The target was the UPF0235 protein A2511_10715, from bacteria.

Target sequence: MDCLHLEKDGSITILIYVQPRSSKTAIQGFHAGALKLCTTAPPVDGKANTAITQFIAKFFGIPKSGVTLKKGDQSRHKSFSLKGLTLDQAQAALAEI

Starting antibody Fv, with each chain numbered sequentially: VH: QVQLVQSGAEVKKPGSSVKVSCKASGGDFDTFQISWVRQAPGQGLEWMGWIFLLANKTNYAQKFQGRVIITADESSNTAYMELNSLKSEDTAVYYCAKKSRLRAPRGGGFVRVGLDIWGQGTMVTVSS VL: DIVLTQTPLSLPVSLGDQASISCRSSQSLLSSNGNTNFHWYLQKPGQSPKLLIYKVSNRFSGVPDRFSGSGSGTDFTLKISRVEAEDLGVYFCSQSTRDPIITFGAGTKLELK

In silico complex, binder last:
């Protein structure tokens, strides 16, 4: 899965592309090797990062504390660190969509 | 403890449409994957499609593509299946069912099971 | 495009018998990550189907240990070590490993002789 990368410390990096100004936070497919999410807030807004963090935690079934923004605080192109699941579990979750 | 409760039985004429509801109680509705499965009298189970709100996605079995519309209303925790251009062979019990995402041992994502929660079924009879 | 073929379609038994139901898939259900989303359901007369066995061999909550599932690839089996009256009904195999998303077998009716 192009949007998932296993790191040396065992954590997973997920690449996110944010599509702004939608009625809810939801998956909209994939975009250039990233998971495409729509949000209700602009991608440059800290509220968007909070909403995306909560969505990722809920989607993968891990604690919110296991999801940390790595890059793209004010960008449509964001990356998040995932802790508390294996790469196989992350791939299986994305394969169901 | 999730429960799925479906709307009551319906009698329809050929060429009309039916819309069956499936109200969920318990759990977090937007994480549900709700399938619709029908069973003609004395026959086996036939999957029609599913909706997964968290992924903003629906999928339909090829046989029903173009005739079935599966939707959901998050405000009422209700999924719907609408079947159009009804024929006598559409006479069946229609079930909604959900695929659970059970937690693995603490902190470790999900274990997937099959369709573990089923509605009570809705009989739809198509007769002239 | 995956077809599940159950045998037998009808299985008459006496209470206390062992019972064995086969399900064969037209394609291997072994995915590249080792998952096999192959399940068994029981539909008792007048009831909705209920999940019995998930992922080939795992008993769902509340399912008695007289039920066991086995198999791999294309061949899967459900066994009941000692049939009880509450076990009567129609058994369906199912897969969700490949497209289309969910496929069912035609069913096996477990009934008294």
């Amino acid at each position: 899965m192009d949007c998932l990368h296993l790191e040396k410390d065992g954590s997973i990096t997920i690449l996110i592309y944010v599509q702004p100004r939608s009625s809810k936070t939801a998956i909209q497919g994939f975009h250039a090797g990233a998971l495409k999410l729509c949000t209700t807030a602009p991608p440059v807004d800290g509220k968007a990062n909070t909403a995306i963090t909560q969505f990722i935690a809920k989607f993968f079934g891990i604690p919110k504390s296991g999801v940390t923004l790595k890059k793209g605080d004010q960008s449509r192109h964001k990356s998040f660190s995932l802790k508390g699941l294996t790469l196989d579990q992350a791939q299986a979750a994305l394969a169901e969509i | 403890q999730v429960q799925l409760v479906q709307s009551g039985a319906e009698v329809k004429k050929p060429g009309s449409s039916v819309k069956v509801s499936c109200k969920a109680s318990g759990g977090d509705f937007d994480t549900f994957q709700i399938s619709w499965v029908r069973q003609a009298p004395g026959q086996g189970l036939e999957w029609m499609g599913w909706i997964f709100l968290l992924a903003n996605k629906t999928n339909y079995a090829q046989k029903f593509q173009g005739r079935v519309i599966i939707t959901a209303d998050e405000s009422s925790n209700t999924a719907y299946m609408e079947l159009n251009s009804l024929k006598s062979e559409d006479t069946a019990v229609y079930y909604c069912a959900k695929k659970s995402r059970l937690r693995a041992p603490r902190g470790g994502g999900f274990v997937r099971v099959g369709l573990d929660i089923w509605g009570q079924g809705t009989m739809v009879t198509v007769s002239s | 495009d995956i077809v599940l073929t159950q045998t037998p379609l009808s299985l008459p038994v006496s209470l206390g018998d062992q019972a064995s139901i086969s399900c064969r898939s037209s394609q291997s259900l072994l995915s590249s990550n080792g998952n096999t989303n192959f399940h068994w359901y029981l539909q008792k007369p007048g009831q909705s189907p209920k999940l019995l066995i998930y992922k080939v061999s795992n008993r769902f909550s509340g399912v008695p240990d007289r039920f066991s599932g086995s198999g791999s690839g294309t061949d899967f089996t459900l066994k009941i070590s000692r049939v009880e009256a509450e076990d009567l009904g129609v058994y369906f195999c199912s897969q969700s490993t490949r497209d289309p998303i969910i496929t069912f077998g035609a069913g096996t009716k477990l009934e008294l002789k």

All structures and binding effects described here were predicted from computer models of the interface, not measured.

## Variant 1

Heavy L54M, in CDR-H2, was predicted to be beneficial. Like leucine, methionine packed against target F55, K58 and F59, but its backbone also formed a hydrogen bond with that of target I27. The flexible, unbranched side chain may have let the loop settle against this strand. This variant became the working design.

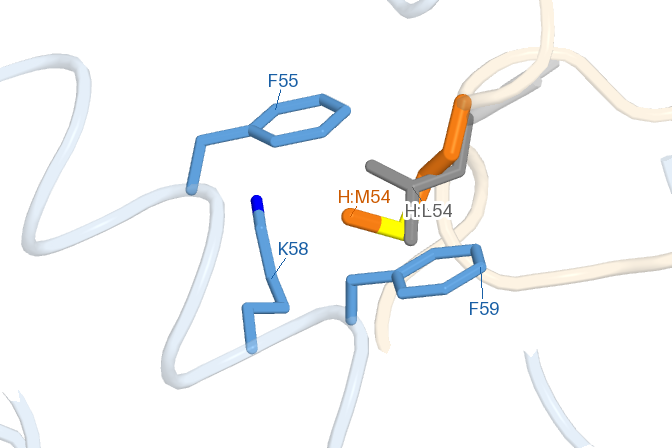
Heavy L54M beside target F55, K58 and F59, with the old side chain gray, the new one orange and target residues blue. Throughout, dashed lines are the polar contacts of just the one model drawn; only those that persist from model to model count as bonds in the text.

## Variant 2

Next door, heavy A55F was predicted to be strongly deleterious. Alanine had rested on target I97, and phenylalanine reached target I27 as well. However, heavy F52 lost its packing on target F59, and heavy K57 on target I97, suggesting that the ring crowded its neighbors. Alanine stayed.

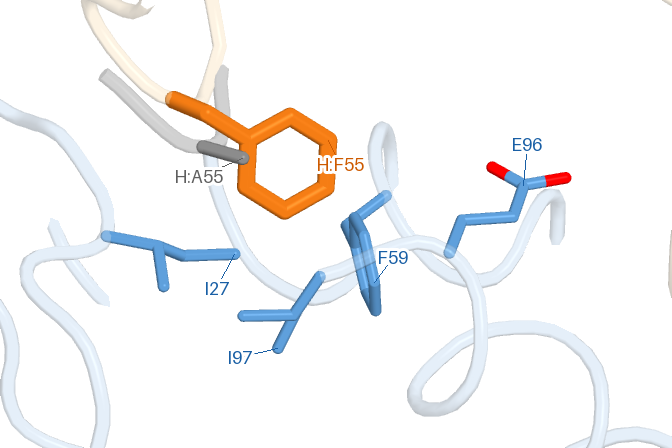
Heavy A55F with target I27, F59, E96 and I97.

## Variant 3

Together, heavy A55V, R101W and R112Q were predicted to be strongly deleterious and were discarded. Previously, A55 had packed on target I97, while in CDR-H3, R101 had hydrogen-bonded to the target F59 backbone and R112 had lain against target E96. The variant could not be placed reliably on the target, so its contacts offered no explanation.

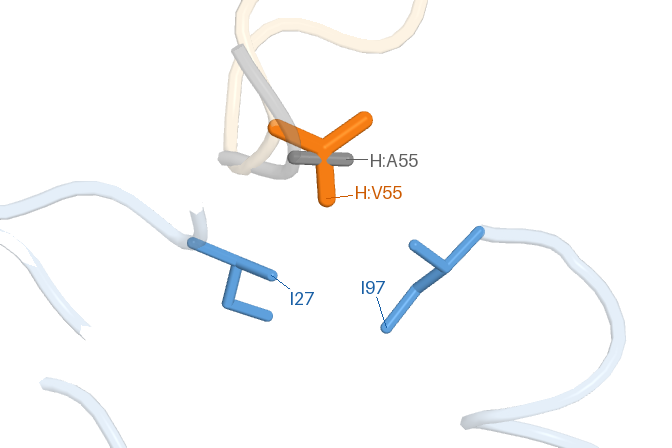
Heavy A55V with target I27 and I97.

## Variant 4

The combination of heavy F52W with light N33Y and D99N was predicted to be beneficial. In CDR-H2, the larger tryptophan kept phenylalanine's contacts with target F59 and I97 and added E96. In CDR-L1, asparagine had only grazed target D88 and A92, whereas tyrosine packed on the helix at Q91 and A95.

In CDR-L3, replacing a marginally engaged aspartate removed a negative charge near target E96; asparagine packed on that residue and hydrogen-bonded to the target I97 backbone. Any of the three could have helped, and all entered the working design.

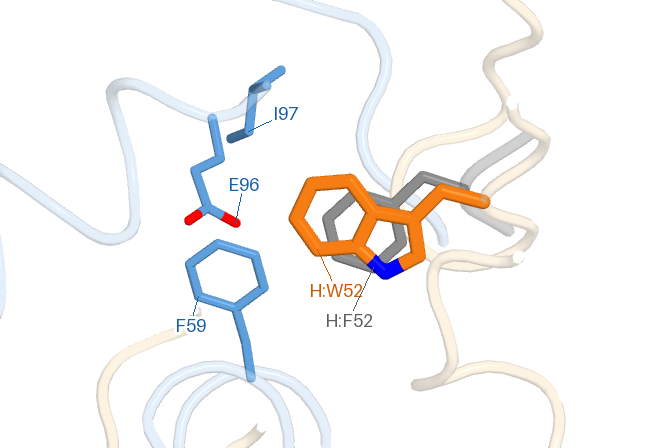
Heavy F52W with target F59, E96 and I97.

## Variant 5

Light N35G and S96T were jointly predicted to be beneficial, and both were kept. N35 had brushed target A92, but neither new residue made lasting contact. Elsewhere, heavy K99 gained a salt bridge with target E96, heavy G107 a backbone hydrogen bond with target L85, and light Y33 packing on target A92. The effect was probably indirect, perhaps through loop positioning.

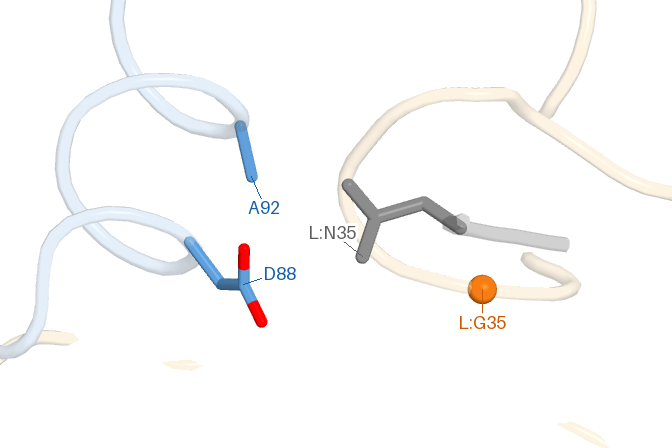
Light N35G with target D88 and A92.

## Variant 6

Heavy M54L with light Y33N was predicted to be strongly deleterious. Leucine retained the packing on target F55, K58 and F59 but lost the backbone bond to I27. Asparagine only skimmed the target surface, where tyrosine had covered Q91, A92 and A95. These losses supported keeping methionine and tyrosine, without showing which mattered more.

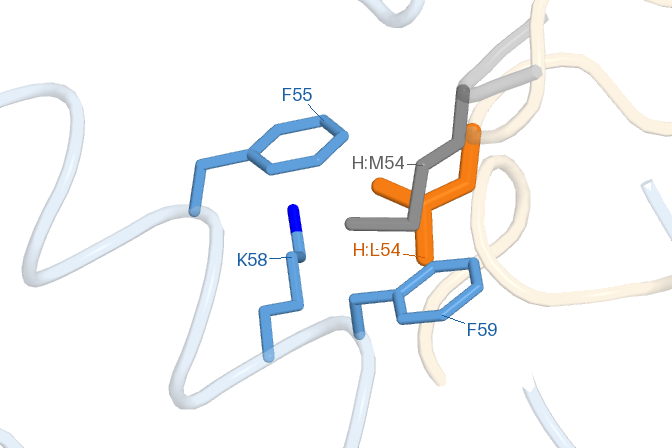
Heavy M54L with target F55, K58 and F59.

## Variant 7

In CDR-H3, heavy G108D was predicted to be neutral. Both residues bonded to target G84 backbone to backbone, an interaction that needs no particular side chain. Hydrogen bonds from heavy R103 to target G61 and heavy G107 to target L85 disappeared at no evident cost. The working design kept glycine.

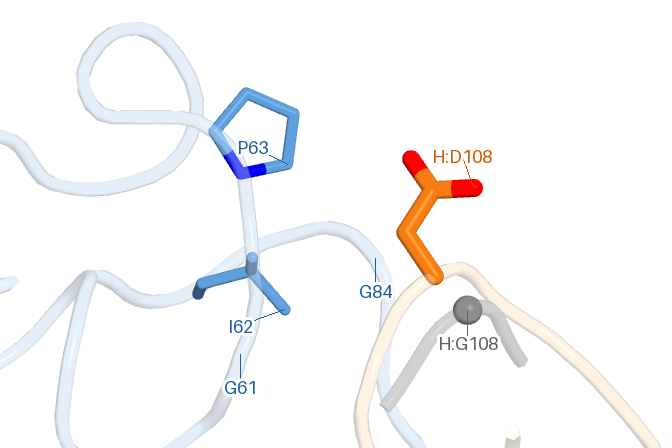
Heavy G108D with target G61, I62, P63 and G84.

## Variant 8

Heavy D30G, in CDR-H1, was predicted to be deleterious and was dropped. Aspartate had formed a salt bridge with target K58, which glycine could not replace, and heavy D28 lost contact with the same lysine. An acidic partner for K58 therefore appeared valuable.

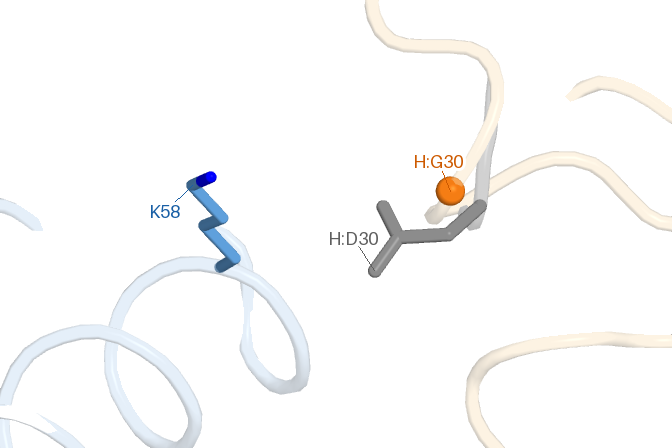
Heavy D30G with target K58.

## Variant 9

Back in CDR-H2, heavy N56Y was predicted to be deleterious. Asparagine had hydrogen-bonded to target Q28, whereas tyrosine merely packed against it, and the bond from heavy G107 to target L85 also went. A compact polar partner seemed to suit this glutamine better than a ring, and N56 remained.

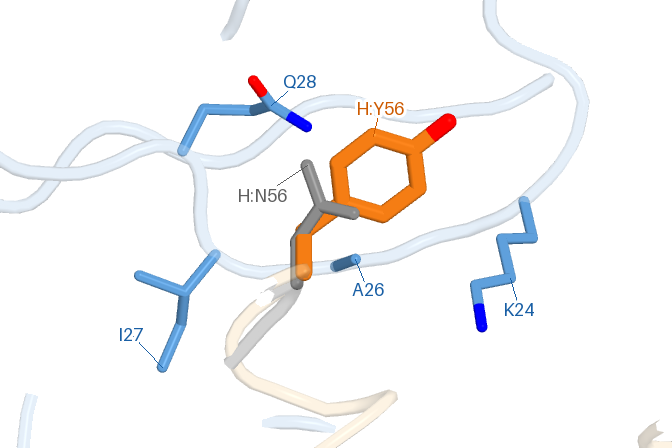
Heavy N56Y with target K24, A26, I27 and Q28.

## Variant 10

Pairing heavy F110Y with light Y33E was predicted to be deleterious. Either aromatic residue at heavy 110, in CDR-H3, packed on target G61. Light E33, however, held only target A92, giving up Q91 and A95. Poorer coverage of the helix was a plausible cause, though the added hydroxyl at heavy 110 could have contributed. Neither mutation was kept.

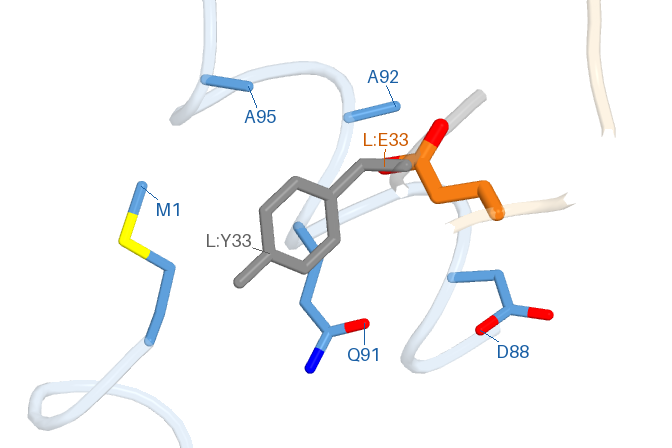
Light Y33E with target M1, D88, Q91, A92 and A95.

## Variant 11

Heavy F32D, in CDR-H1, was predicted to be beneficial, although neither residue steadily touched the target. New hydrogen bonds linked heavy Q33 to the target E96 backbone, the heavy G109 backbone to target Q89, and light Y33 to the target M1 backbone, while some light-chain packing was lost. The mutation may have adjusted how the loops sat, and it joined the working design.

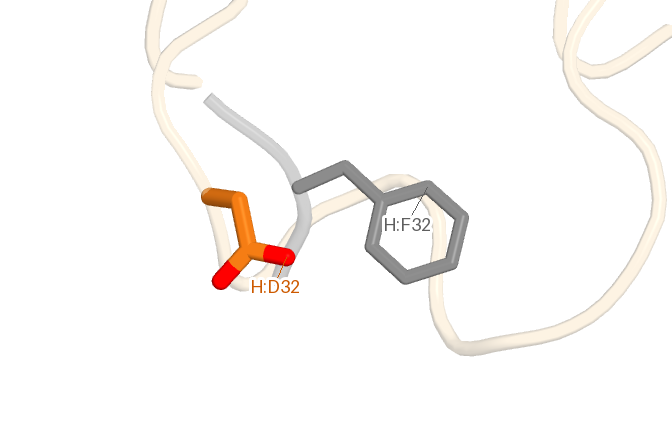
Heavy F32D, with no target residue near enough to draw.

## Variant 12

Heavy G109L, in CDR-H3, was predicted to be strongly deleterious. Glycine's backbone had hydrogen-bonded to target Q89; leucine only brushed target G61, G84 and Q89. Heavy Q33, R103 and R106 also lost hydrogen bonds. The loop probably needed glycine's small size or backbone freedom, so G109 stayed.

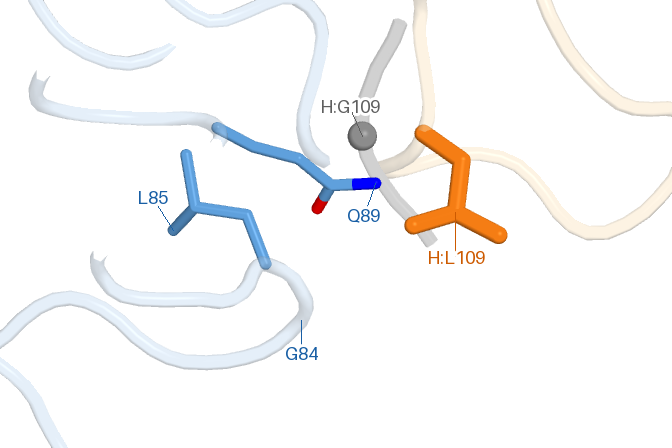
Heavy G109L with target G84, L85 and Q89.

## Variant 13

Heavy T58I, in CDR-H2, combined with light G35D was predicted to be neutral. Heavy 58 stayed clear of the target, and light D35 just reached target A92, which glycine had not. Light N99 regained contacts with target E96 and I97 as light Y33 lost target M1, perhaps an even trade. The working design was unchanged.

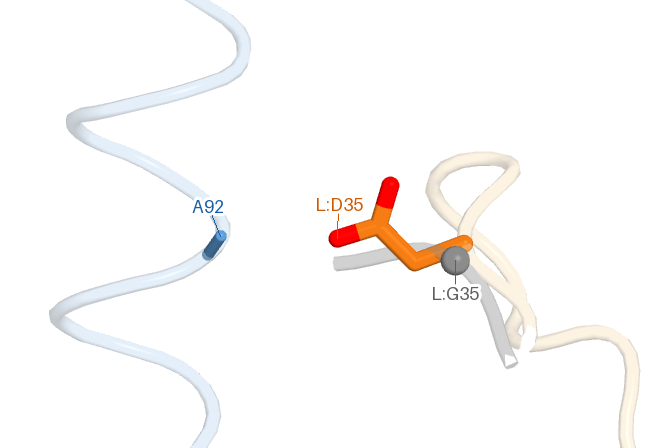
Light G35D with target A92.

## Variant 14

In CDR-L1, light S31A was predicted to be neutral and was not adopted. Neither side chain held a contact with the target, so the serine hydroxyl seemed dispensable. Other contacts shifted, with light Y33 exchanging target M1 for A92, but brought no net advantage.

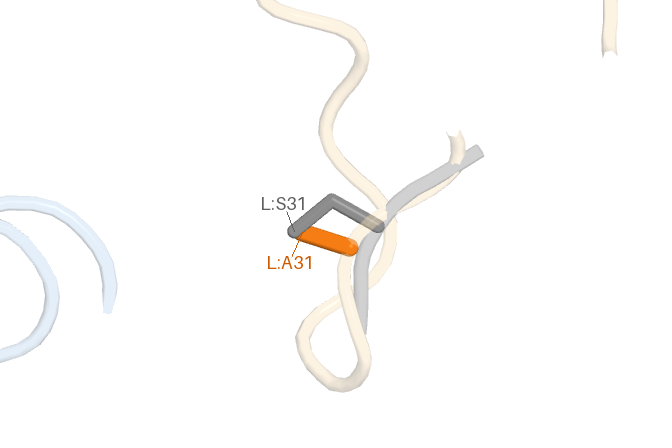
Light S31A, with no target residue near enough to draw.

## Variant 15

Heavy N56D and F110L, together with light S31A, were predicted to be deleterious. Aspartate preserved the hydrogen bond to target Q28 but introduced a charge. Leucine kept phenylalanine's contact with target G61 but lost F60. Light 31 again made no contact, and since S31A alone had been neutral, the heavy mutations were the likelier cause. All three were set aside.

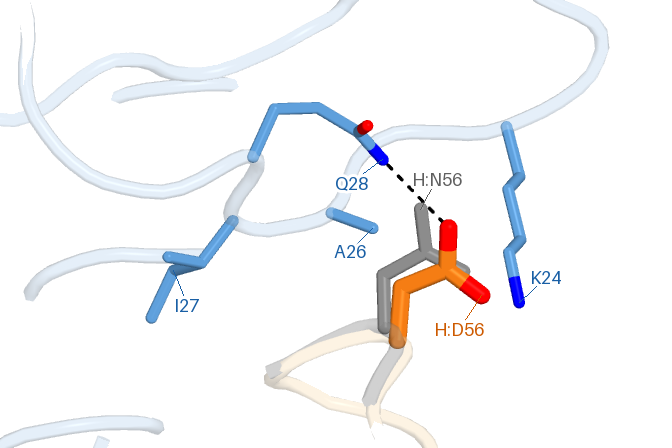
Heavy N56D with target K24, A26, I27 and Q28.

## Variant 16

The heavy M54Y and A55T pair was predicted to be strongly deleterious, and the antibody shifted on the target. Tyrosine lay against target K24, abandoning methionine's contacts with I27, F55, K58 and F59. Threonine met target A26 and I27 instead of I97, and heavy W52 lost target F59 and E96. The bulkier pair apparently did not fit the original site and was rejected.

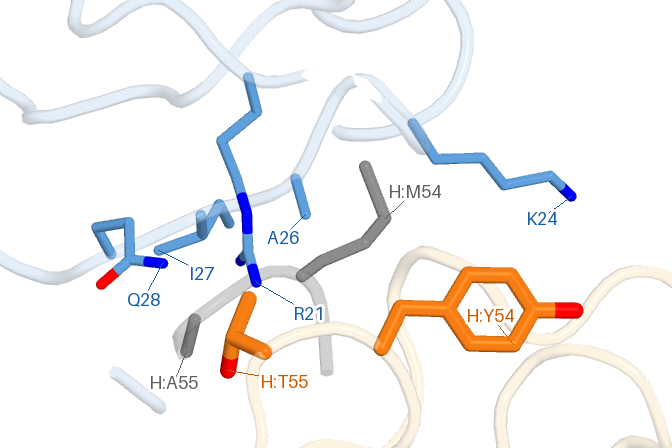
Heavy M54Y and A55T with target R21, K24, A26, I27 and Q28, the old binder overlaid on the new pose.

## Variant 17

Heavy A55S was predicted to be deleterious, so alanine remained. Serine lost the packing on target I97 and only grazed I27, while heavy Q33 lost its bond to target E96. Taken with the phenylalanine result, this suggested a tight, nonpolar site that tolerated neither bulk nor a hydroxyl well.

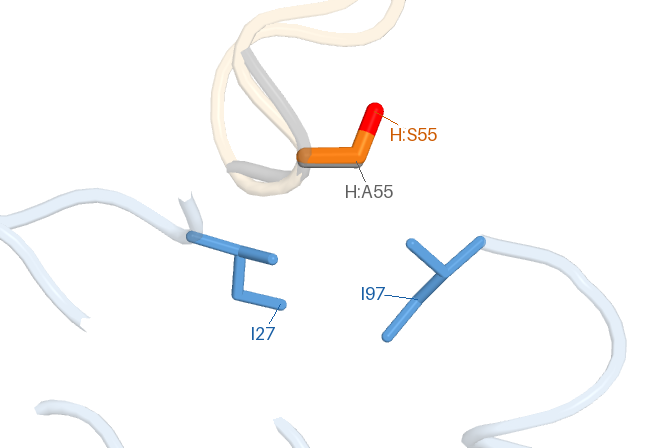
Heavy A55S with target I27 and I97.

## The final design

Variant 11 was the best overall, carrying heavy F32D, F52W and L54M and light N33Y, N35G, S96T and D99N. It was predicted to bind far better than the starting antibody, with a confidently modelled interface.

Final sequence: VH: QVQLVQSGAEVKKPGSSVKVSCKASGGDFDTDQISWVRQAPGQGLEWMGWIWLMANKTNYAQKFQGRVIITADESSNTAYMELNSLKSEDTAVYYCAKKSRLRAPRGGGFVRVGLDIWGQGTMVTVSS VL: DIVLTQTPLSLPVSLGDQASISCRSSQSLLSSYGGTNFHWYLQKPGQSPKLLIYKVSNRFSGVPDRFSGSGSGTDFTLKISRVEAEDLGVYFCSQTTRNPIITFGAGTKLELK

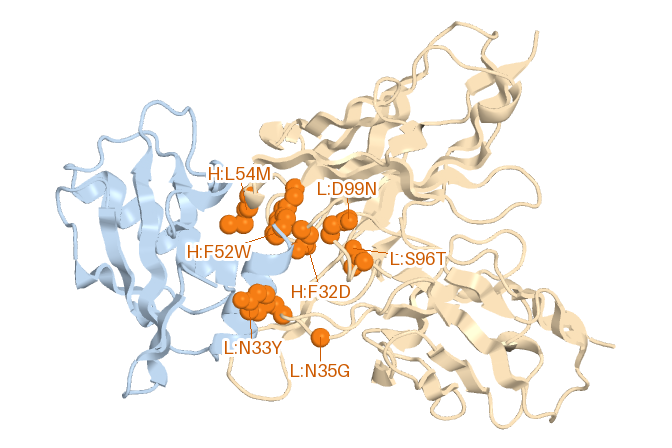
The final complex, with the target pale blue, the antibody pale orange and side chains that differ from the start as orange spheres.

## What the target wanted

The predictions favored a closely fitted CDR-H2: flexible, hydrophobic methionine at heavy 54 against target F55, K58 and F59, alanine at heavy 55 against target I97, and asparagine at heavy 56 for target Q28. The best design also used aromatic side chains at heavy 52 over target F59 and I97, heavy 110 over target F60 and G61, and light 33 along the helix at target Q91 and A95, though none was tested alone.

Around this packing, the models favored an acid at heavy 30 for target K58 and glycine at heavy 109 beside target Q89. They retained salt bridges from heavy E74 to target K24 and heavy K99 to target E96, and benefited indirectly from aspartate at heavy 32. The changes to avoid, by these predictions, were bulk at heavy 55, 56 or 109, polarity at heavy 55, and loss of the charge at heavy 30.